# Mutating a minibinder against a TfoX N-terminal domain-containing protein

A phenylalanine on a loop, with a methionine beside it, is the landmark of this site on a TfoX N-terminal domain-containing protein. Facing it is a helical minibinder of 81 residues. Every structure and binding effect described here comes from computation, and none is an experimental result.

Target sequence: MEMPKASEQDKERFRRVVPDHPDVVVKPMFGNLGAFINGNMFAGLFGSTIGVKLSDADRNVLESSERTVPFGPAERPMGGYTGLPEVWNEEGDGDDTRARAWAEKALEYIATLPPKEPKARTPKARTPRAAAK

Starting binder: DEEVDRIRDDFIEEAISQGIDDIDIVASYFVAELKRVVGGKLSKEDFRALVSIYSAKLIKRLEKRLEEKKKKKKKKKKKNN

This is the structural model for those sequences.
């Protein structure tokens, strides 16, 4: 059975949109692509739609100013992701520039999260169970 | 039933092979594939029930596979130096 997947054109656009950063890894995912920083995904491709994981503030700005779409299937949306406007990839106005700017904001946000790889290790000397008990 | 089991197993194997350990991401892409394959054959209510059952099955099995992968990696590393 052939699985539906993003077209090569959609994949090439995704790679252009993902910031050029030495710690960013783009991985194949179920016929699509995902972009990771330190093991945390910050952008994904779902068919022709690019989704980005933004801080709450940046997400509010994007969703109030643009005609965004949900990212992922309606039955199980990907929490925290916003799908970039589909018209951006059809208008021919250099829309990769806008998509890249938002992917950069997602990268900056997700890069502040604890890395999954490598597993930064702080000795767990500070979980005082009794802090509130 | 058996076809959905195969789809679930295929998604788990790809997640393991690609090093994707975000289970919620895997589950969402799995649901998209279920919708594509069987969504037109079921009522919305029946599809929602299928999604609920098989998402839970995928999550549980993927968690187990990720944990087993960690154990094998530790044993192999200890054995080799």
């Amino acid at each position: 059975m052939e699985m539906p997947k993003a077209s090569e054109q959609d994949k090439e656009r995704f790679r252009r949109v993902v910031p050029d950063h030495p710690d960013v890894v783009v991985k194949p995912m179920f016929g699509n692509l995902g972009a990771f920083i330190n093991g945390n995904m910050f952008a994904g491709l779902f068919g022709s739609t690019i989704g980005v994981k933004l801080s709450d503030a940046d997400r509010n700005v994007l969703e109030s100013s643009e005609r965004t779409v949900p990212f992922g299937p309606a039955e199980r949306p990907m929490g925290g992701y916003t799908g970039l406007p589909e018209v951006w990839n059809e208008e021919g106005d250099g829309d990769d520039t806008r998509a890249r700017a938002w992917a950069e904001k997602a990268l900056e946000y997700i890069a502040t999260l604890p890395p999954k790889e490598p597993k930064a290790r702080t000795p767990k000397a500070r979980t005082p169970r009794a802090a509130a008990k | 039933d058996e076809e959905v089991d195969r789809i679930r197993d295929d998604f788990i194997e790809e997640a393991i092979s690609q090093g994707i350990d975000d289970i919620d991401i895997v589950a969402s892409y799995f649901v998209a594939e279920l919708k594509r394959v069987v969504g037109g054959k079921l009522s919305k209510e029946d599809f929602r029930a299928l999604v609920s059952i098989y998402s839970a099955k995928l999550i549980k099995r993927l968690e187990k596979r990720l944990e087993e992968k960690k154990k094998k990696k530790k044993k192999k590393k200890k054995k080799n130096n």

That phenylalanine is the target's F30, which meets the binder's first two helices. Helix 2 also runs along the target loop bearing P73, E75 and R76. Each step mutates the current lead, the best design so far, and is judged against it.

## Step 1: G19->V

G19->V makes predicted binding far weaker. The binder's G19 lies in the loop after helix 1, where its backbone hydrogen-bonds to target K27. The valine variant cannot be placed on the target with confidence, so its contacts are unknown. Glycine can adopt backbone angles that branched valine resists, and this turn may need them.

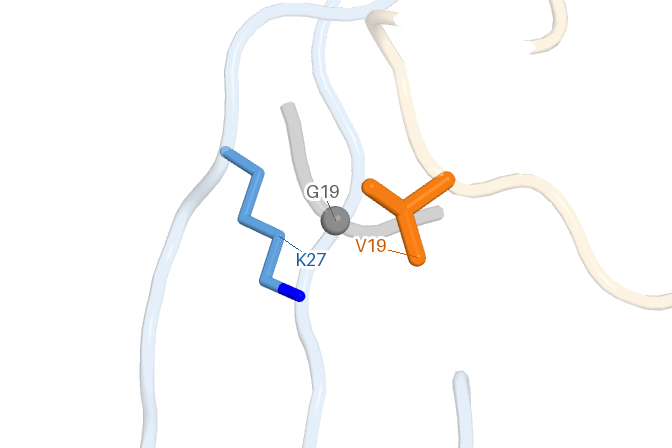
G19->V laid onto the earlier design's pose near target K27, with the old side chain gray, the new one orange and target residues blue. These views use one predicted model apiece and draw its polar contacts as dashes; the text counts only contacts that most of the models share.

## Step 2: E14->M + K35->N

With E14->M + K35->N, the design ranks worse. In helix 1, methionine still touches target F30 but lacks the glutamate's hydrogen bond to its backbone. In helix 2, asparagine gives up the lysine's packing and salt bridge with target E75, bonding instead to the backbone of target M1. Either loss could be responsible.

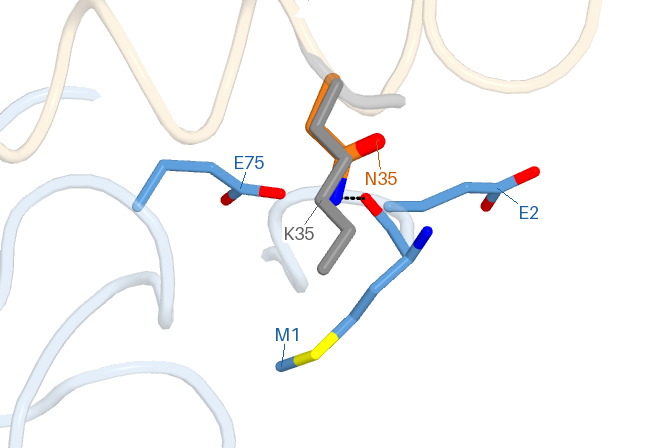
K35->N with target M1, E2 and E75.

## Step 3: E14->R + K35->Y

The modelled interaction gets weaker with E14->R + K35->Y. Arginine lies against target F30 without the backbone hydrogen bond, and tyrosine only grazes target M1 and E75. New hydrogen bonds from binder D24 and S28 to target R76 do not appear to compensate. The same two polar links are lost as in step 2, so their roles remain entangled.

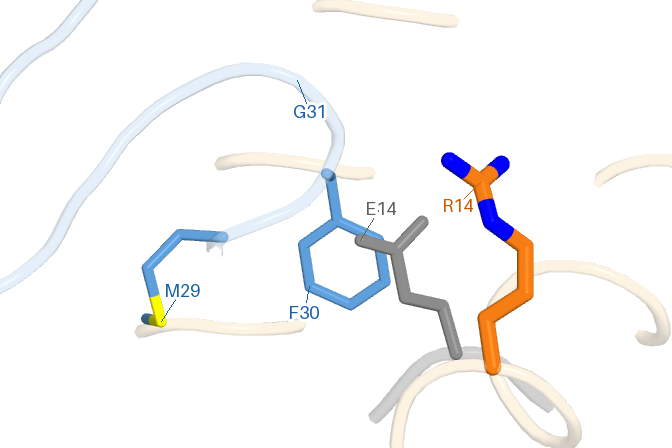
E14->R with target M29, F30 and G31.

## Step 4: Y29->I + V31->A

Y29->I + V31->A, both in helix 2, is predicted to be harmful. The binder's Y29 reaches target M29, F30, N32, F46 and M78 and hydrogen-bonds to the backbone of L45; isoleucine keeps only F30 and F46. Alanine loses the valine's contact with target P73 and hardly reaches R76. Both side chains shrink, probably leaving the interface underfilled.

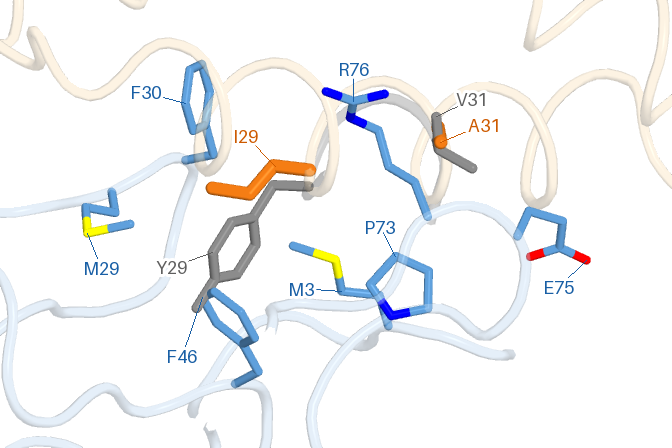
Y29->I + V31->A with target residues including F30, F46, P73 and R76.

## Step 5: E33->Y + R36->L

Predicted binding is weaker for E33->Y + R36->L. In helix 2, E33 only brushes target M3, whereas tyrosine lies across target M1, E2 and M3. Neither residue at binder position 36 holds a steady contact, and binder E14 loses its bond to the target's F30 backbone. Added contact with a possibly mobile chain end may be worth little.

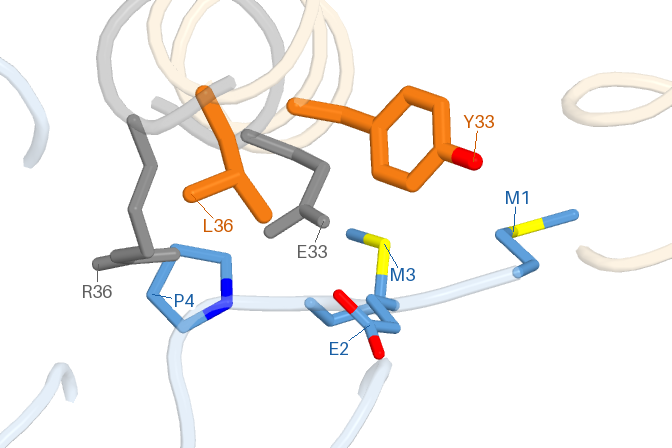
E33->Y + R36->L with target M1, E2, M3 and P4.

## Step 6: A32->G

A32->G is predicted to be advantageous and becomes the current lead. The alanine in helix 2 rests against target F46 and P73, which glycine scarcely touches. Elsewhere, the binder's D24 backbone and S28 gain hydrogen bonds to target R76, and binder R36 meets target K5. Glycine usually destabilizes a helix, but removing the methyl group may let this one settle more comfortably against the target.

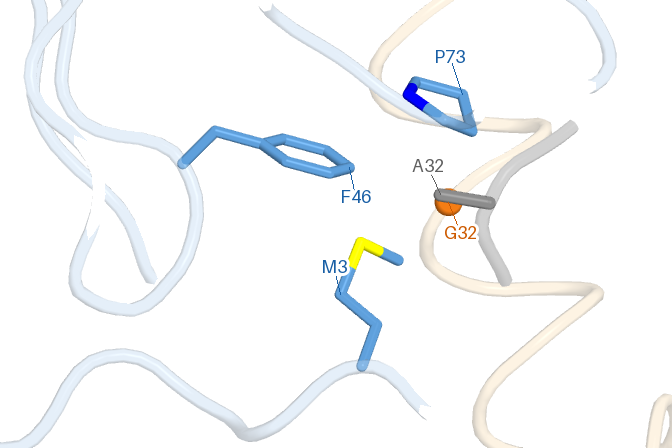
A32->G with target M3, F46 and P73.

## Step 7: I25->M

I25->M ranks worse than the current lead, which now carries G32. The isoleucine, early in helix 2, sits against target M41; methionine keeps that contact and adds target M29. Contacts alone do not explain the decline, though a compact, branched side chain may fit here better than a long, flexible one.

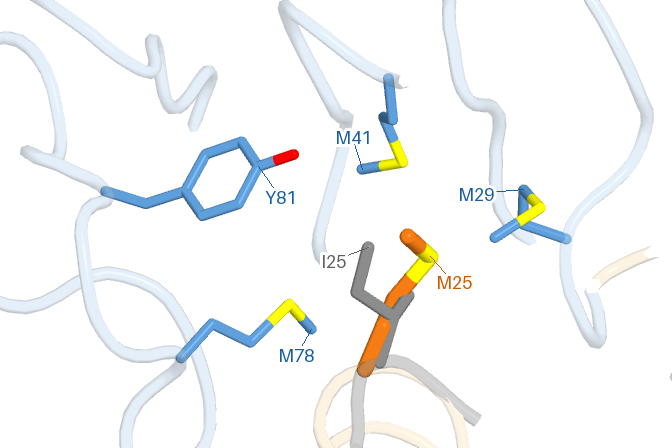
I25->M with target M29, M41, M78 and Y81.

## Step 8: K78->G + N80->H

K78->G + N80->H is predicted to be harmless, with no real gain. Both positions lie at the far end of helix 3, and neither holds a steady target contact before or after. The mutations are not kept.

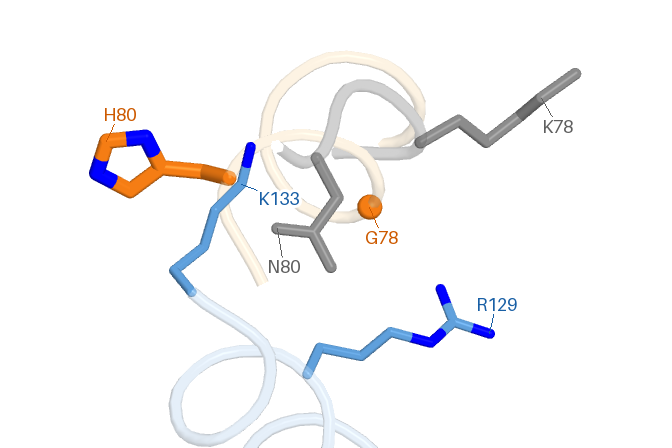
K78->G + N80->H with target R129 and K133.

## Step 9: Q18->M + N80->H

Predicted binding stays about the same with Q18->M + N80->H, so the current lead stands. At the end of helix 1, methionine preserves the glutamine's contact with target P28 but not its backbone hydrogen bond to target K27. Binder E14 also loses its bond to target F30, and H80 has no steady partner. These hydrogen bonds seem dispensable here.

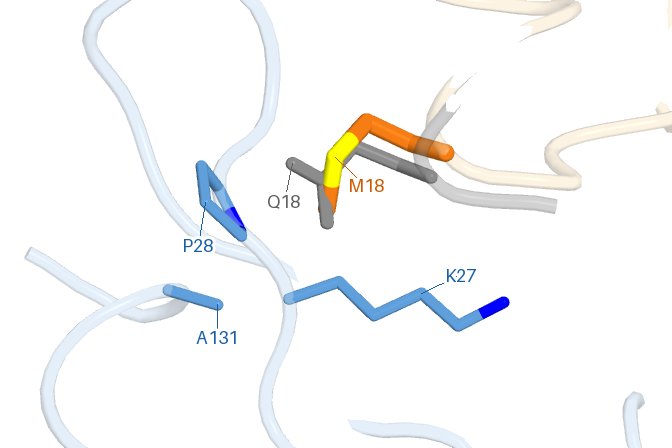
Q18->M with target K27, P28 and A131.

## Step 10: I25->R

The modelled interaction gets much weaker with I25->R. Arginine extends beyond the isoleucine's partner, target M41, to M29, F36 and M78. All are nonpolar, so the likely cost is burying a charge with nothing to balance it. Binder D24 and S28 also each lose a hydrogen bond to target R76. As with methionine, longer reach brings no benefit.

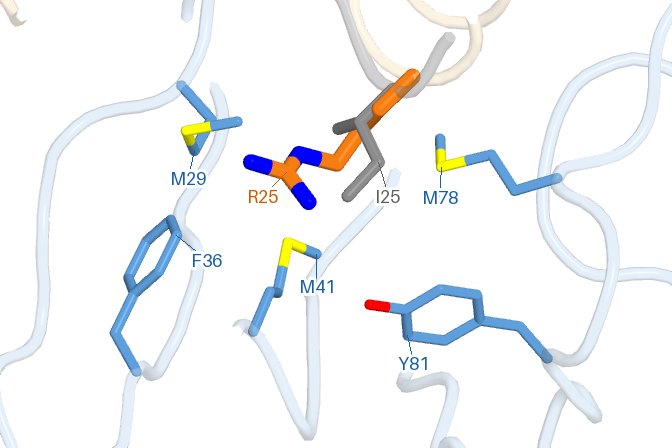
I25->R with target M29, F36, M41, M78 and Y81.

## Step 11: A27->I

A27->I is predicted to be tolerated, ranking about level with the current lead, and is not kept. Both residues lie against target R76 from helix 2. Binder D24 loses its backbone bond to that arginine while binder E33 gains a salt bridge to target K5. There seems to be room for nonpolar bulk, but no reward.

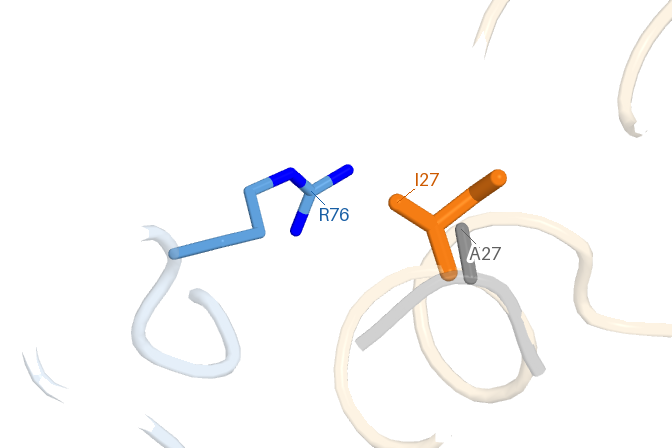
A27->I with target R76.

## Step 12: R36->W

R36->W leaves the modelled interaction essentially unchanged and is set aside. The arginine lies against target K5, a like charge, whereas tryptophan rests on target M3 and P4. That such different side chains fare alike suggests this end of helix 2 contributes little.

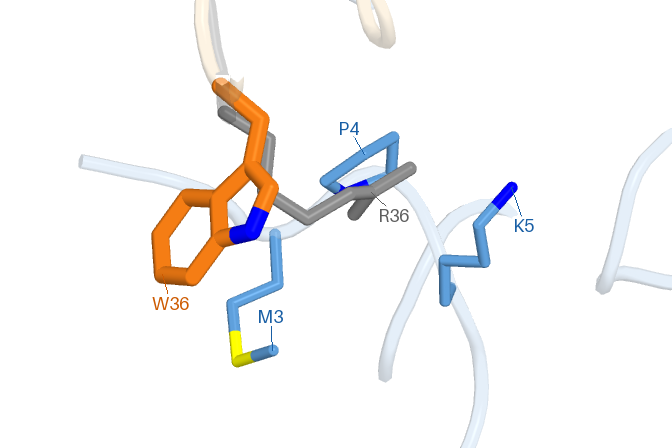
R36->W with target M3, P4 and K5.

## Step 13: A27->Q

A27->Q is predicted to be damaging. Glutamine keeps the alanine's contact with target R76 and adds a hydrogen bond to it, so the contacts offer no clear explanation. Since isoleucine is tolerated, size alone is an unlikely cause; the polar amide may lose more by shedding water than its new bond repays.

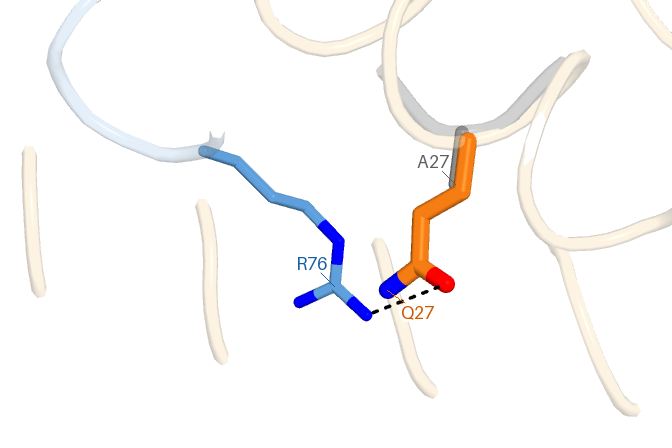
A27->Q with target R76.

## Step 14: I20->A + V26->M

With I20->A + V26->M, predicted binding is much weaker. The binder's I20, in the loop between helices 1 and 2, covers target M29 and F30, while alanine has no steady contact. At binder position 26, methionine touches target M29 in place of the valine's F30, and binder Y29 loses F30 too. Together the mutations dismantle much of the nonpolar cradle around that ring, a plausible cause.

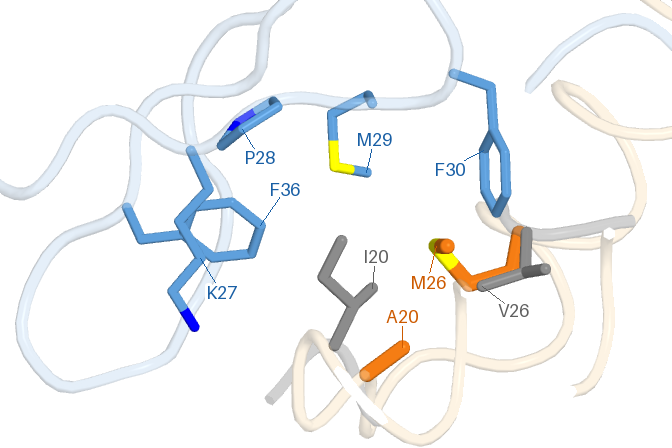
I20->A + V26->M with target K27, P28, M29, F30 and F36.

## Step 15: E14->K + R36->M

E14->K + R36->M ranks about the same, leaving the current lead in place. Lysine touches target F30 without the glutamate's hydrogen bond, and methionine moves from the arginine's partner, target K5, to P4. Because binder E14 can be replaced here, the loss of binder K35 becomes the likelier cause in steps 2 and 3, although no variant tests it alone.

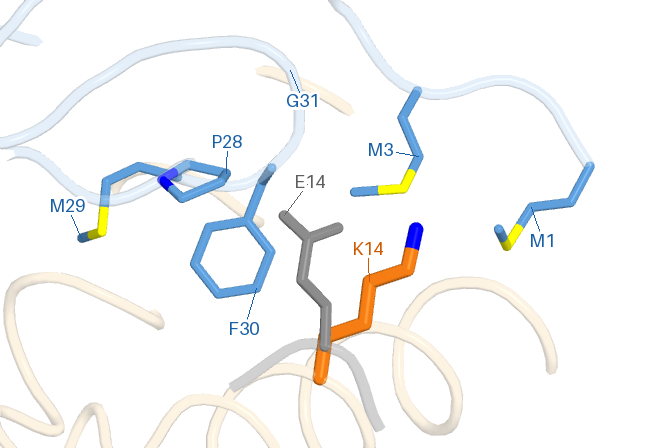
E14->K with target residues including P28, M29, F30 and G31.

## Step 16: D24->Y

Predicted binding barely moves with D24->Y, which is not carried forward. Near the start of helix 2, the aspartate forms a salt bridge and a backbone hydrogen bond with target R76. Tyrosine merely skims that arginine, and binder S28 loses a bond to it as well. Water may compete for these links, limiting their value.

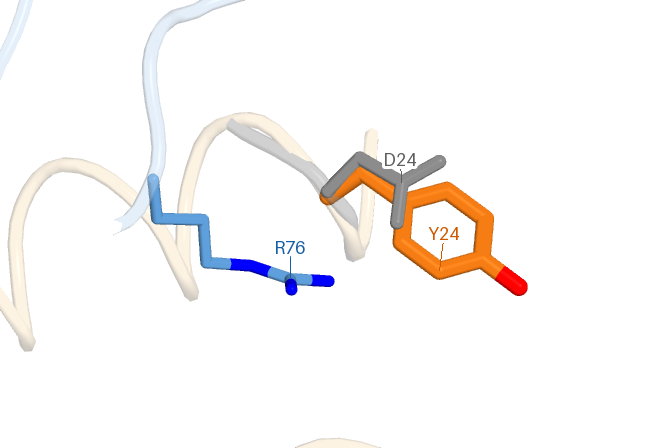
D24->Y with target R76.

## Step 17: F47->K + S55->H

F47->K + S55->H, both in helix 3, ranks far worse. The phenylalanine lies against target E75, while lysine finds no steady partner despite its complementary charge. Histidine contacts and hydrogen-bonds to target R76, which serine hardly reaches, but binder A27 and the D24 backbone lose contact with it. Losing the ring, crowding the arginine, or both could be the cause.

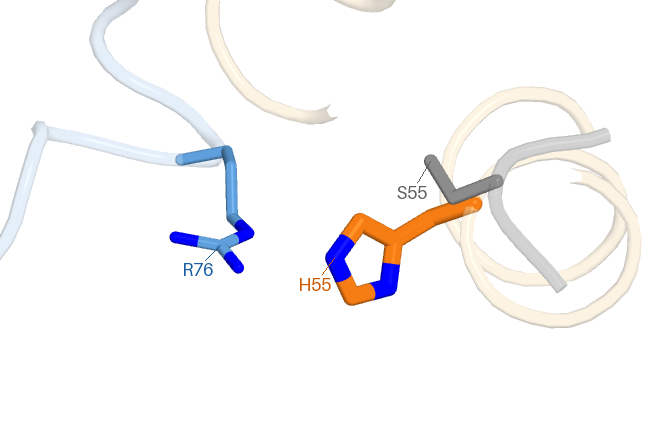
S55->H with target R76.

## Step 18: D1->S + E2->P

Predicted binding is far stronger with D1->S + E2->P, and this variant becomes the current lead. Neither position steadily touches the target before or after, so contacts do not explain the gain. Serine can cap a helix and proline suits its first turn, so the pair may steady helix 1. It also removes negative charge, and neither mutation is tested alone.

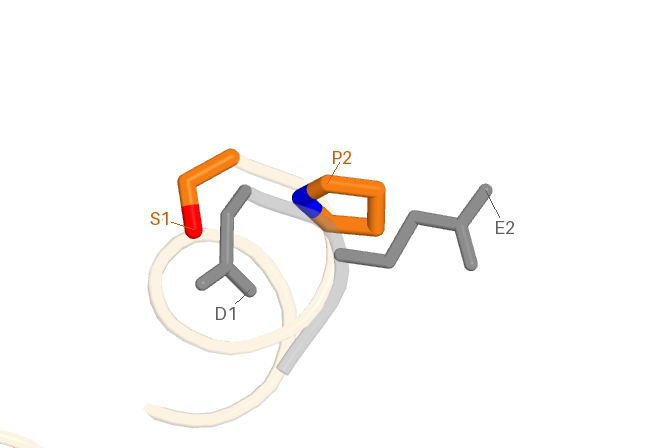
D1->S + E2->P, with no target residue close enough to be drawn.

## Step 19: Y29->E

Y29->E makes the modelled interaction far weaker. Glutamate still touches target F30, F46 and M78 and hydrogen-bonds to N32, but loses the tyrosine's contact with M29 and its bond to the L45 backbone. Binder E14 and Q18 also lose links to the target. A charge probably suits this largely nonpolar pocket poorly, and, like isoleucine, glutamate lacks the tyrosine's reach.

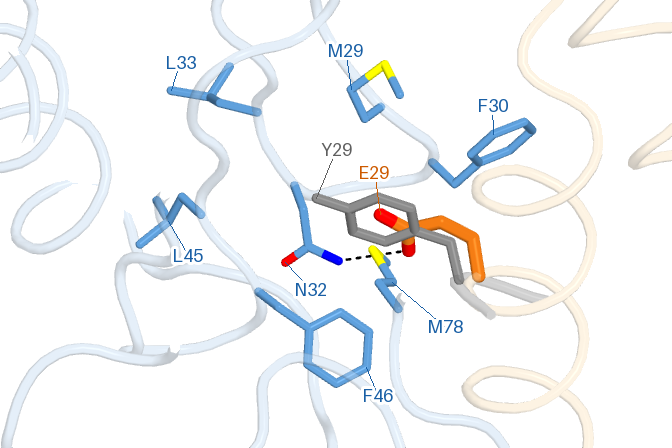
Y29->E with target residues including M29, F30, N32, L45, F46 and M78.

## What this target wants from a binder

The best design carries D1->S + E2->P + A32->G. It ranks far better than the start, and its interface is predicted with confidence.

Final binder: SPEVDRIRDDFIEEAISQGIDDIDIVASYFVGELKRVVGGKLSKEDFRALVSIYSAKLIKRLEKRLEEKKKKKKKKKKKNN

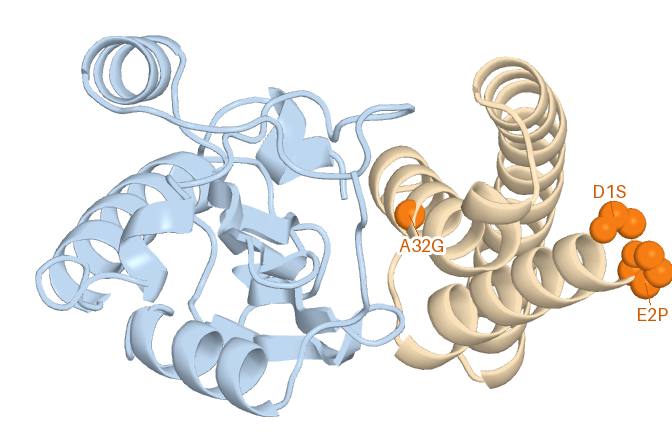
The final complex, with the target pale blue, the binder pale orange and side chains that differ from the start as orange spheres.

The predictions favor a nonpolar cradle for target M29 and F30, built from binder F11, I20, V26 and Y29. Binder position 29 does best with tyrosine, whose ring spans the pocket and can hydrogen-bond to the target's L45 backbone. Position 25 prefers compact isoleucine against target M41, and the turn at 19 prefers glycine.

Along the target's P73 to R76 loop, the models favor a nonpolar residue at binder position 27 and glycine at 32. Binder V31, K35 and F47 look worth retaining, though each is changed only alongside another mutation. Binder positions 14, 18, 24 and 36 accept some substitutions, and serine with proline is favored at the start of helix 1.

The predictions argue against burying charge at binder positions 25 or 29, thinning the cradle around target F30, or assuming that an extra contact or hydrogen bond makes a better design.